# Designing a minibinder against a DUF7793 protein

The binder covers a largely nonpolar helical surface, bordered by polar side chains and loops, on a DUF7793 domain-containing protein from a Bacteroidota bacterium. Every complex here is a computed model, and every outcome is a prediction rather than a measurement.

Target sequence: MYSISTNIAELSFDEKNAVLYMTIIENAEMTMENTKDHYEKIEKITQNKKYAALIDMSNYYITSPEILSLTAQKSTFKNRIATIYYNSSMSNKLTNEFFKNNYKPEMVIKTFKTKAEGLKWWLEVKDEMLNITR

Starting binder, 75 residues: LTMTPEEMLAEIAELKEMLKDYREKQGSTGFVELALDVLDMLEEDVNKGRMNNRKEQLIIQIAINTRWIVKKAAQ

Modelled complex:
């Protein structure tokens, strides 16, 4: 499993379980330029495969309505089936509620207290959500 | 901190009124309810001298997002 860095997060991809692990960098500031670079690197590491993102939301980061609008579009994350947040700070809980309520993202969004709970949920549902025939 | 306690209380009061008016006209959402709960906690923290830079940033964050949804609803 390789780790790569973007200006926004540390990334690693578990191809077997179709999980993109993401840890937001403390005080990351999302601009259009570094967000597009971040999304390009996500596309590269996930190798055009369907996946869920499992994201550590403990760190503070700065976003904007423009970035949230981009993030909500299905075309931005063609292969992302679910976004799973864990360990959310109060600031990030507010951002996530704002995002869900006002941008209506087209993917499944789940929030758990811990990484283990988020991963357990994904492993239980992934075959159905990925439409994998057993 | 960039705001005085008086400025923080005034901003919190204004945001509560905007959110309650939005809720009445547009309906409740997860953001609106969470923001109101957080503003209640922040008001107590201001009155008891328990504010810090991160808590001030929560006021600013709620202010930006609240004004955005109110402005969008007016369009």
């Amino acid at each position: 499993m390789y780790s790569i860095s973007t200006n926004i997060a540390e990334l690693s991809f578990d191809e077997k379980n179709a999980v993109l692990y993401m840890t937001i960098i403390e005080n990351a500031e999302m601009t259009m330029e570094n967000t597009k670079d971040h999304y390009e690197k996500i596309e590269k590491i996930t190798q055009n495969k369907k996946y869920a993102a499992l994201i550590d939301m403990s760190n503070y980061y700065i976003t904007s309505p423009e970035i949230l609008s981009l993030t909500a579009q299905k075309s931005t994350f063609k292969n992302r089936i679910a976004t799973i947040y864990y360990n959310s700070s109060m600031s990030n809980k507010l951002t996530n509620e704002f995002f869900k309520n006002n941008y209506k993202p087209e993917m499944v969004i789940k929030t758990f207290k811990t990484k283990a709970e988020g991963l357990k949920w994904w492993l239980e549902v992934k075959d159905e959500m990925l439409n994998i025939t057993r | 901190l960039t705001m005085t306690p008086e400025e923080m209380l005034a901003e919190i009061a204004e945001l509560k009124e905007m959110l309650k008016d939005y809720r009445e006209k547009q309906g409740s959402t997860g953001f609106v309810e969470l923001a109101l709960d957080v503003l209640d906690m922040l008001e107590e923290d201001v009155n008891k001298g328990r504010m810090n830079n991160r808590k001030e940033q929560l006021i600013i964050q709620i202010a930006i997002n609240t004004r955005w949804i109110v402005k969008k609803a007016a369009q």

Binder helices 2 and 3 lie over the target's M90, L94 and F98. Each candidate makes substitutions in the baseline, the best binder so far.

## F31→S

Problem: Would you expect F31→S to loosen this binder's hold on the target?

Solution: Yes, the predicted hold loosens greatly. In helix 2, F31 rests against target L94, E97 and F98, and its backbone hydrogen-bonds to target N101. Serine yields no reliable bound arrangement, probably because it cannot cover that nonpolar patch.

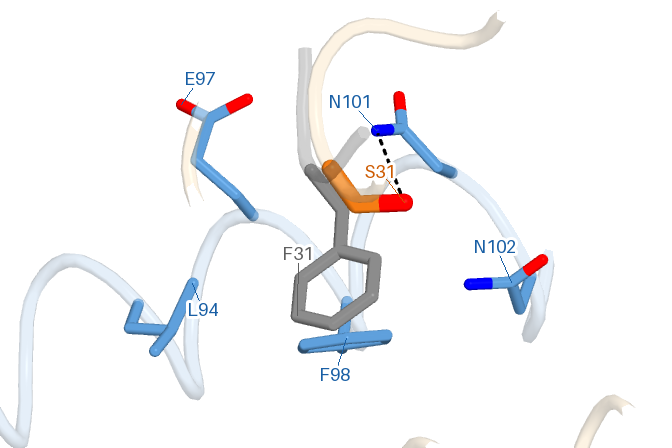
F31→S, with the old side chain gray, the new one orange, and target L94, E97, F98, N101 and N102 blue. Dashes in these pictures mark polar contacts in a single prediction; the text goes by what most predictions agree on, which may be fewer bonds.

## G30→D

Problem: Could G30→D weaken the interaction with the target?

Solution: Yes, it likely weakens it severely. The binder's G30 backbone hydrogen-bonds to target N101, whereas the aspartate version cannot be placed with confidence. Crowding, or repulsion from target E97, may be responsible.

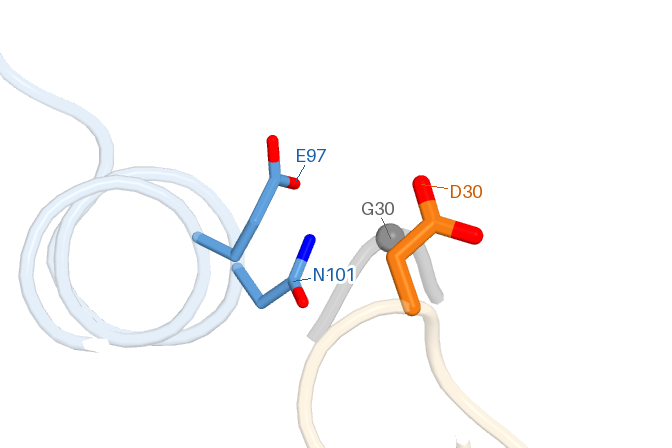
G30→D beside target E97 and N101.

## K72→R

Problem: Sort K72→R into one of three bins: stronger binder, weaker binder, or no change.

Solution: No change is predicted. Lysine only grazes target N102, while arginine hydrogen-bonds to its side chain and backbone. Such peripheral bonds may merely replace bonds to water. The baseline keeps lysine.

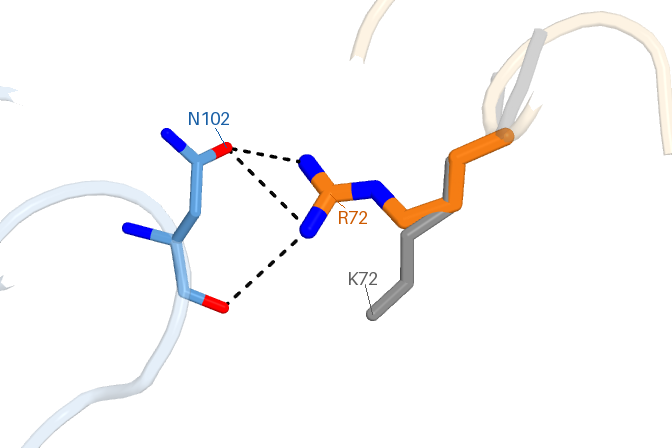
K72→R beside target N102.

## F31→I

Problem: Predict the direction in which F31→I shifts affinity for the target.

Solution: Downward; predicted affinity drops sharply. The ring that covers target L94 and F98 is gone, and no dependable complex emerges. Nonpolar character alone seems insufficient here.

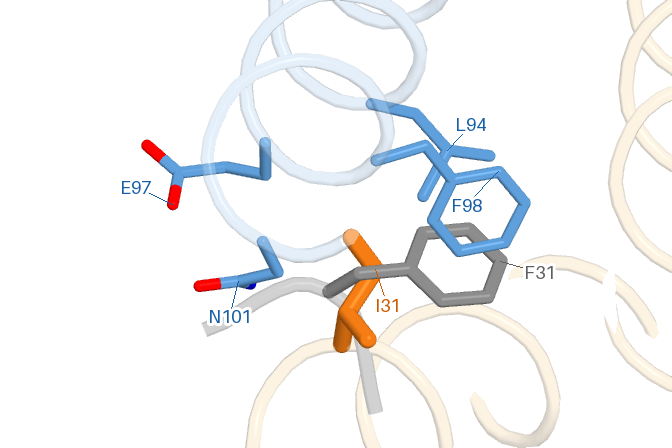
F31→I among target L94, E97, F98 and N101.

## T29→R/R54→I

Problem: Would you expect T29→R/R54→I to loosen the binder's hold?

Solution: Yes, a far looser hold is predicted. In the baseline, T29 touches target N101 and R54 forms a salt bridge with target E26. The candidate's placement is uncertain. Losing the charge pair may hurt, but neither substitution is tested alone.

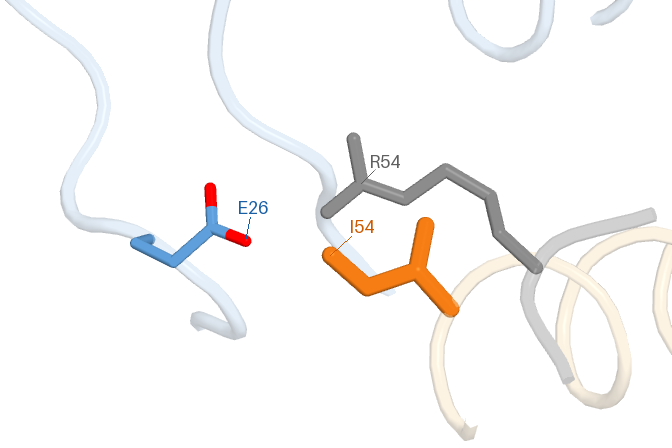
R54→I beside target E26.

## G30→H/A35→V

Problem: Could G30→H/A35→V weaken the interaction?

Solution: Yes, it is expected to weaken greatly. Valine meets target L94 more fully than alanine does, but histidine finds no lasting partner, and binder positions 29 to 31 lose their links to target N101. New hydrogen bonds from helix 3 apparently cannot compensate.

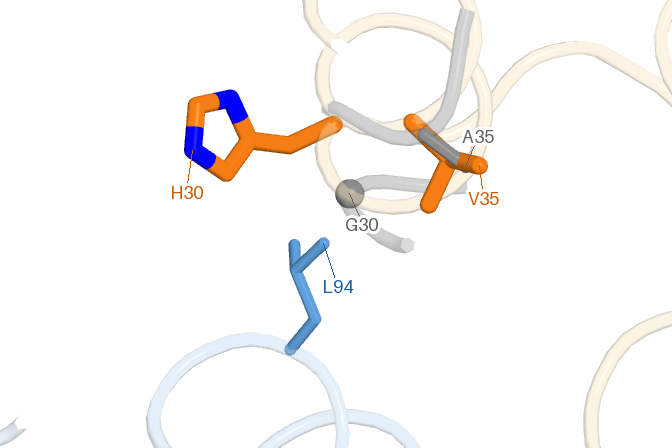
G30→H/A35→V near target L94, with the old binder overlaid on the new pose.

## M41→E

Problem: Does M41→E belong under stronger binder, weaker binder, or no change?

Solution: Stronger binder, by a large predicted margin. Methionine only brushes target M90 and glutamate has no steady partner, so local contacts do not explain the gain. Elsewhere, binder T29 gains a hydrogen bond to target N101, and binder L34 and Q57 reach target M90 and I62, respectively. This candidate becomes the baseline.

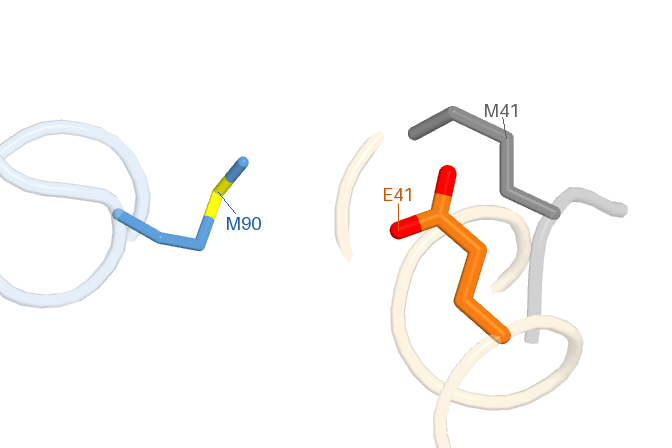
M41→E near target M90.

## G30→Y/W68→E

Problem: Which way does G30→Y/W68→E shift affinity?

Solution: Downward; affinity likely falls steeply. Tyrosine leans on target E97, replacing glycine's bond to target N101. Glutamate keeps tryptophan's contacts with target P65 and F98 but loses N102. A charge probably suits those nonpolar rings poorly, though either substitution could be responsible.

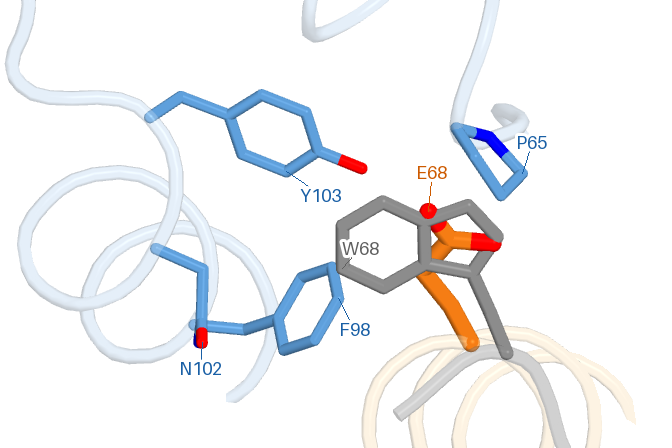
W68→E among target P65, F98, N102 and Y103.

## L34→I/I64→T

Problem: Would you expect L34→I/I64→T to loosen the hold?

Solution: Yes, the modelled hold is much looser. Binder position 34 keeps target L94 but trades M90 and K93 for E97. Binder position 64 leaves target S64 and only skims P65. Poorer packing at either position could explain the loss.

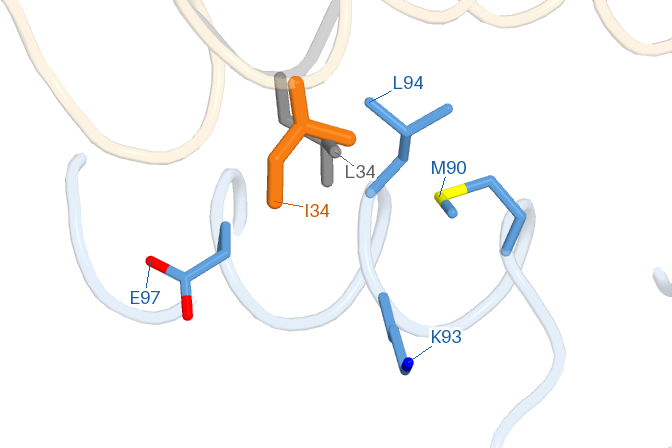
L34→I among target M90, K93, L94 and E97.

## N65→P/I69→M

Problem: Could N65→P/I69→M weaken the interaction?

Solution: Yes, a large weakening is predicted. Both positions still touch target F98, but binder R54 and L58 lose target Y60. Proline lacks the backbone hydrogen that helices rely on and may distort helix 3; methionine's share is unknown.

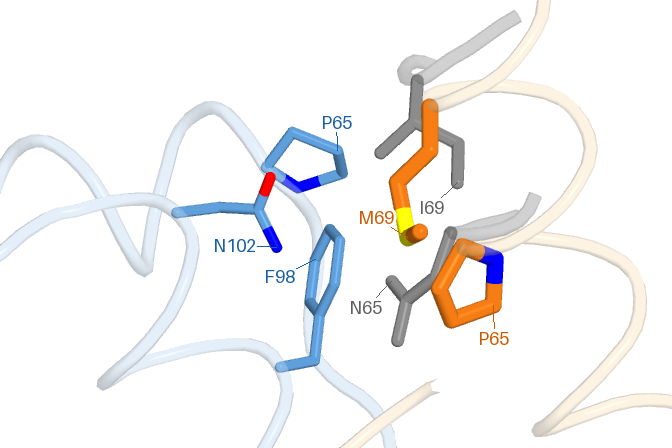
N65→P/I69→M near target P65, F98 and N102.

## G30→R/N65→I

Problem: Sort G30→R/N65→I: stronger binder, weaker binder, or no change.

Solution: Weaker binder, by prediction. Isoleucine retains target F98 and adds T95. Arginine touches target E97, but gives up glycine's bond to target N101 and approaches the target's positively charged K100. That cost could mask a benefit from isoleucine.

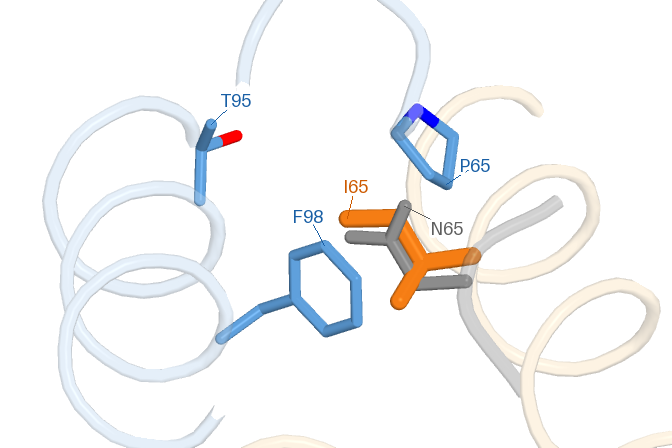
N65→I near target P65, T95 and F98.

## Q61→N

Problem: Predict the direction in which Q61→N moves affinity.

Solution: Downward; computed affinity drops greatly. Glutamine hydrogen-bonds to the backbone of target T63. Asparagine, one carbon shorter, bonds to target Y60 instead, and binder Q57 and I60 lose target I62. Reach appears to matter.

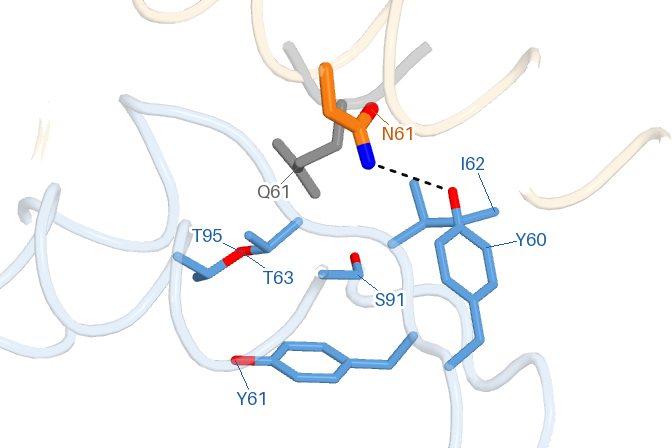
Q61→N near target Y60, I62, T63 and T95.

## L34→M

Problem: Would you expect L34→M to loosen the hold?

Solution: Yes, it is predicted to loosen. Methionine keeps target K93 and L94 but exchanges M90 for E97. Leucine's particular shape may fit this spot better than a flexible chain.

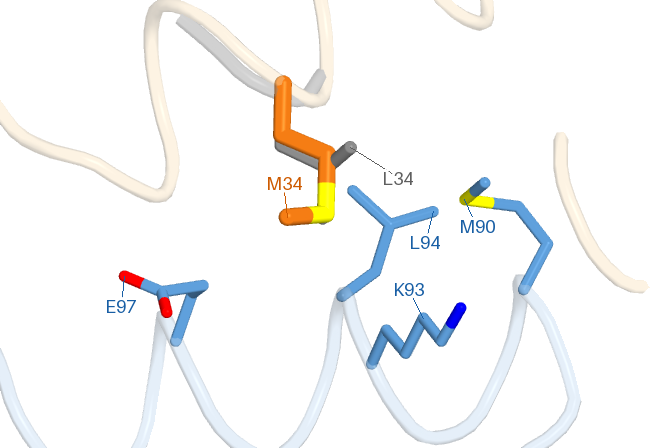
L34→M among target M90, K93, L94 and E97.

## Q57→L/N65→F

Problem: Could Q57→L/N65→F weaken the interaction?

Solution: Unlikely; it is expected to strengthen it. Leucine gives up glutamine's hydrogen bond to target N27 but nestles against target N27, Y60 and I62. Where asparagine meets only target F98, phenylalanine also reaches target T63, S64, P65, L68 and T95. Both plausibly bury more nonpolar surface, and the pair joins E41 in the baseline.

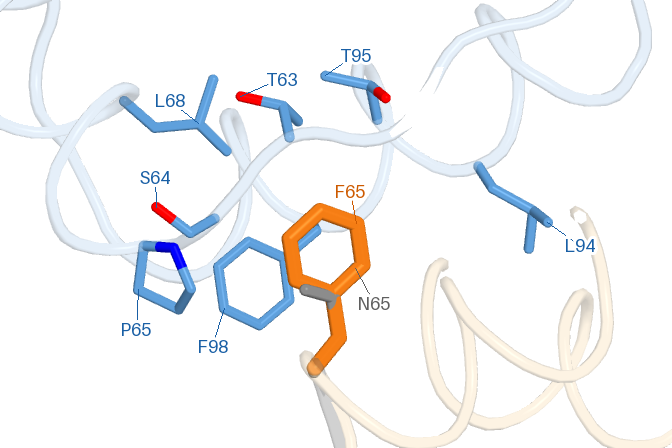
N65→F among target T63, S64, P65, L68, T95 and F98.

## W68→F

Problem: Which bin fits W68→F: stronger binder, weaker binder, or no change?

Solution: No change in predicted binding. The smaller ring loses target N102 but still covers target P65 and F98, which seem the more important partners. Tryptophan stays in the baseline.

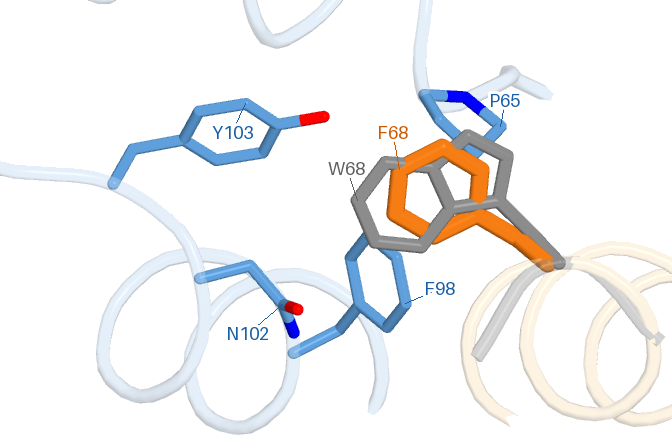
W68→F among target P65, F98, N102 and Y103.

## F65→L

Problem: Predict the direction in which F65→L shifts affinity.

Solution: Neither direction; predicted affinity is about the same. Of the ring's partners, leucine keeps only target P65 and F98, suggesting that nonpolar cover of these is enough. Phenylalanine is retained.

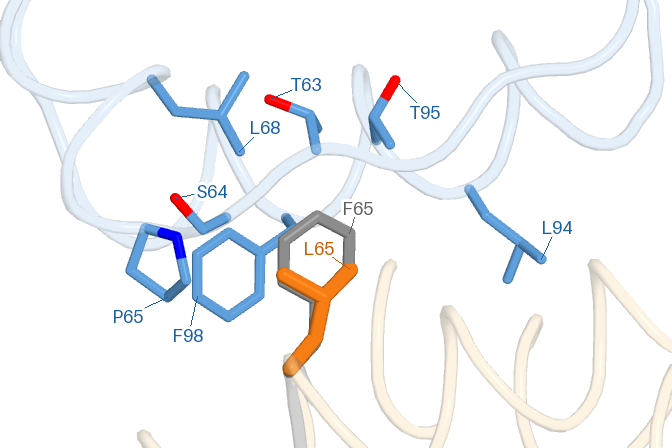
F65→L among target T63, P65, L68, T95 and F98.

## F65→S

Problem: Would you expect F65→S to loosen the hold?

Solution: Yes, the computed hold loosens. Serine touches only target F98, and binder Q61 moves its hydrogen bonding from target T63 to S91. Since leucine is tolerated, lost nonpolar bulk is a likely cause.

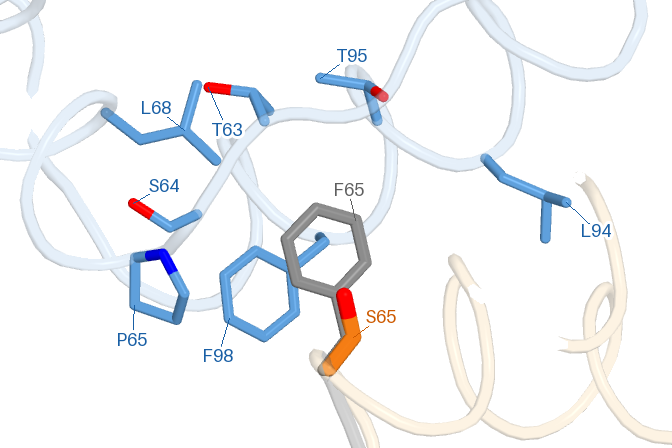
F65→S among target T63, P65, L68, T95 and F98.

## F31→W

Problem: Could F31→W weaken the interaction?

Solution: Unlikely; it is predicted to stay similar. Like phenylalanine, tryptophan lies against target E97 and F98, and it forms hydrogen bonds to target N101 and the backbone of target L94. Given the serine and isoleucine results, an aromatic ring appears to be the requirement. The baseline keeps phenylalanine.

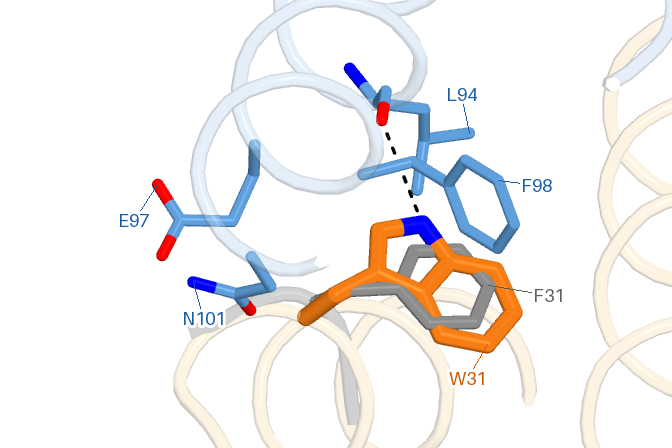
F31→W among target L94, E97, F98 and N101.

## M41→E/Q57→L/N65→F

The best design carries these three substitutions and is predicted to bind far better than the starting binder, with a confidently modelled interface.

Final sequence: LTMTPEEMLAEIAELKEMLKDYREKQGSTGFVELALDVLDELEEDVNKGRMNNRKELLIIQIAIFTRWIVKKAAQ

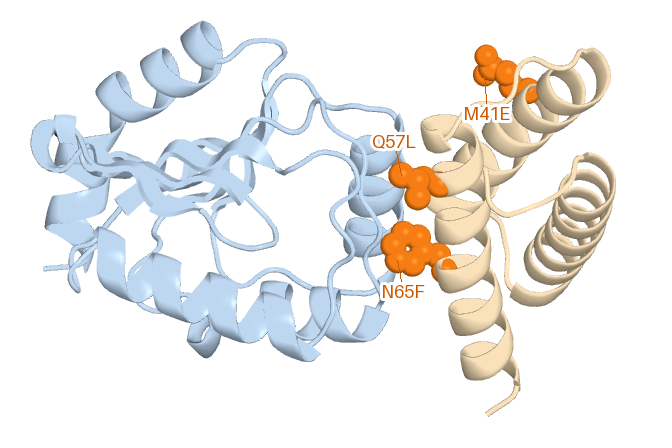
The final complex, with the target pale blue, the binder pale orange, and binder E41, L57 and F65 as orange spheres.

## What this target wants

The predictions favor nonpolar cover of the target's L94, F98 and P65. On the binder, that means an aromatic ring at 31, leucine at 34, phenylalanine or leucine at 65, and tryptophan or phenylalanine at 68.

Along the target's loops, they favor binder Q61, long enough to reach the backbone of target T63. The best design also sets L57 against target Y60 and I62 and pairs R54 with target E26, though neither role is tested alone. Glutamate is strongly favored over methionine at binder position 41, for reasons the contacts leave unclear.

The predictions argue against serine at binder positions 31 or 65, isoleucine at 31, and a shorter side chain at 61. Binder G30 is best kept, since every candidate replacing it fares worse. Proline in helix 3 and a negative charge at binder position 68 are also suspect, although each appears only alongside another substitution.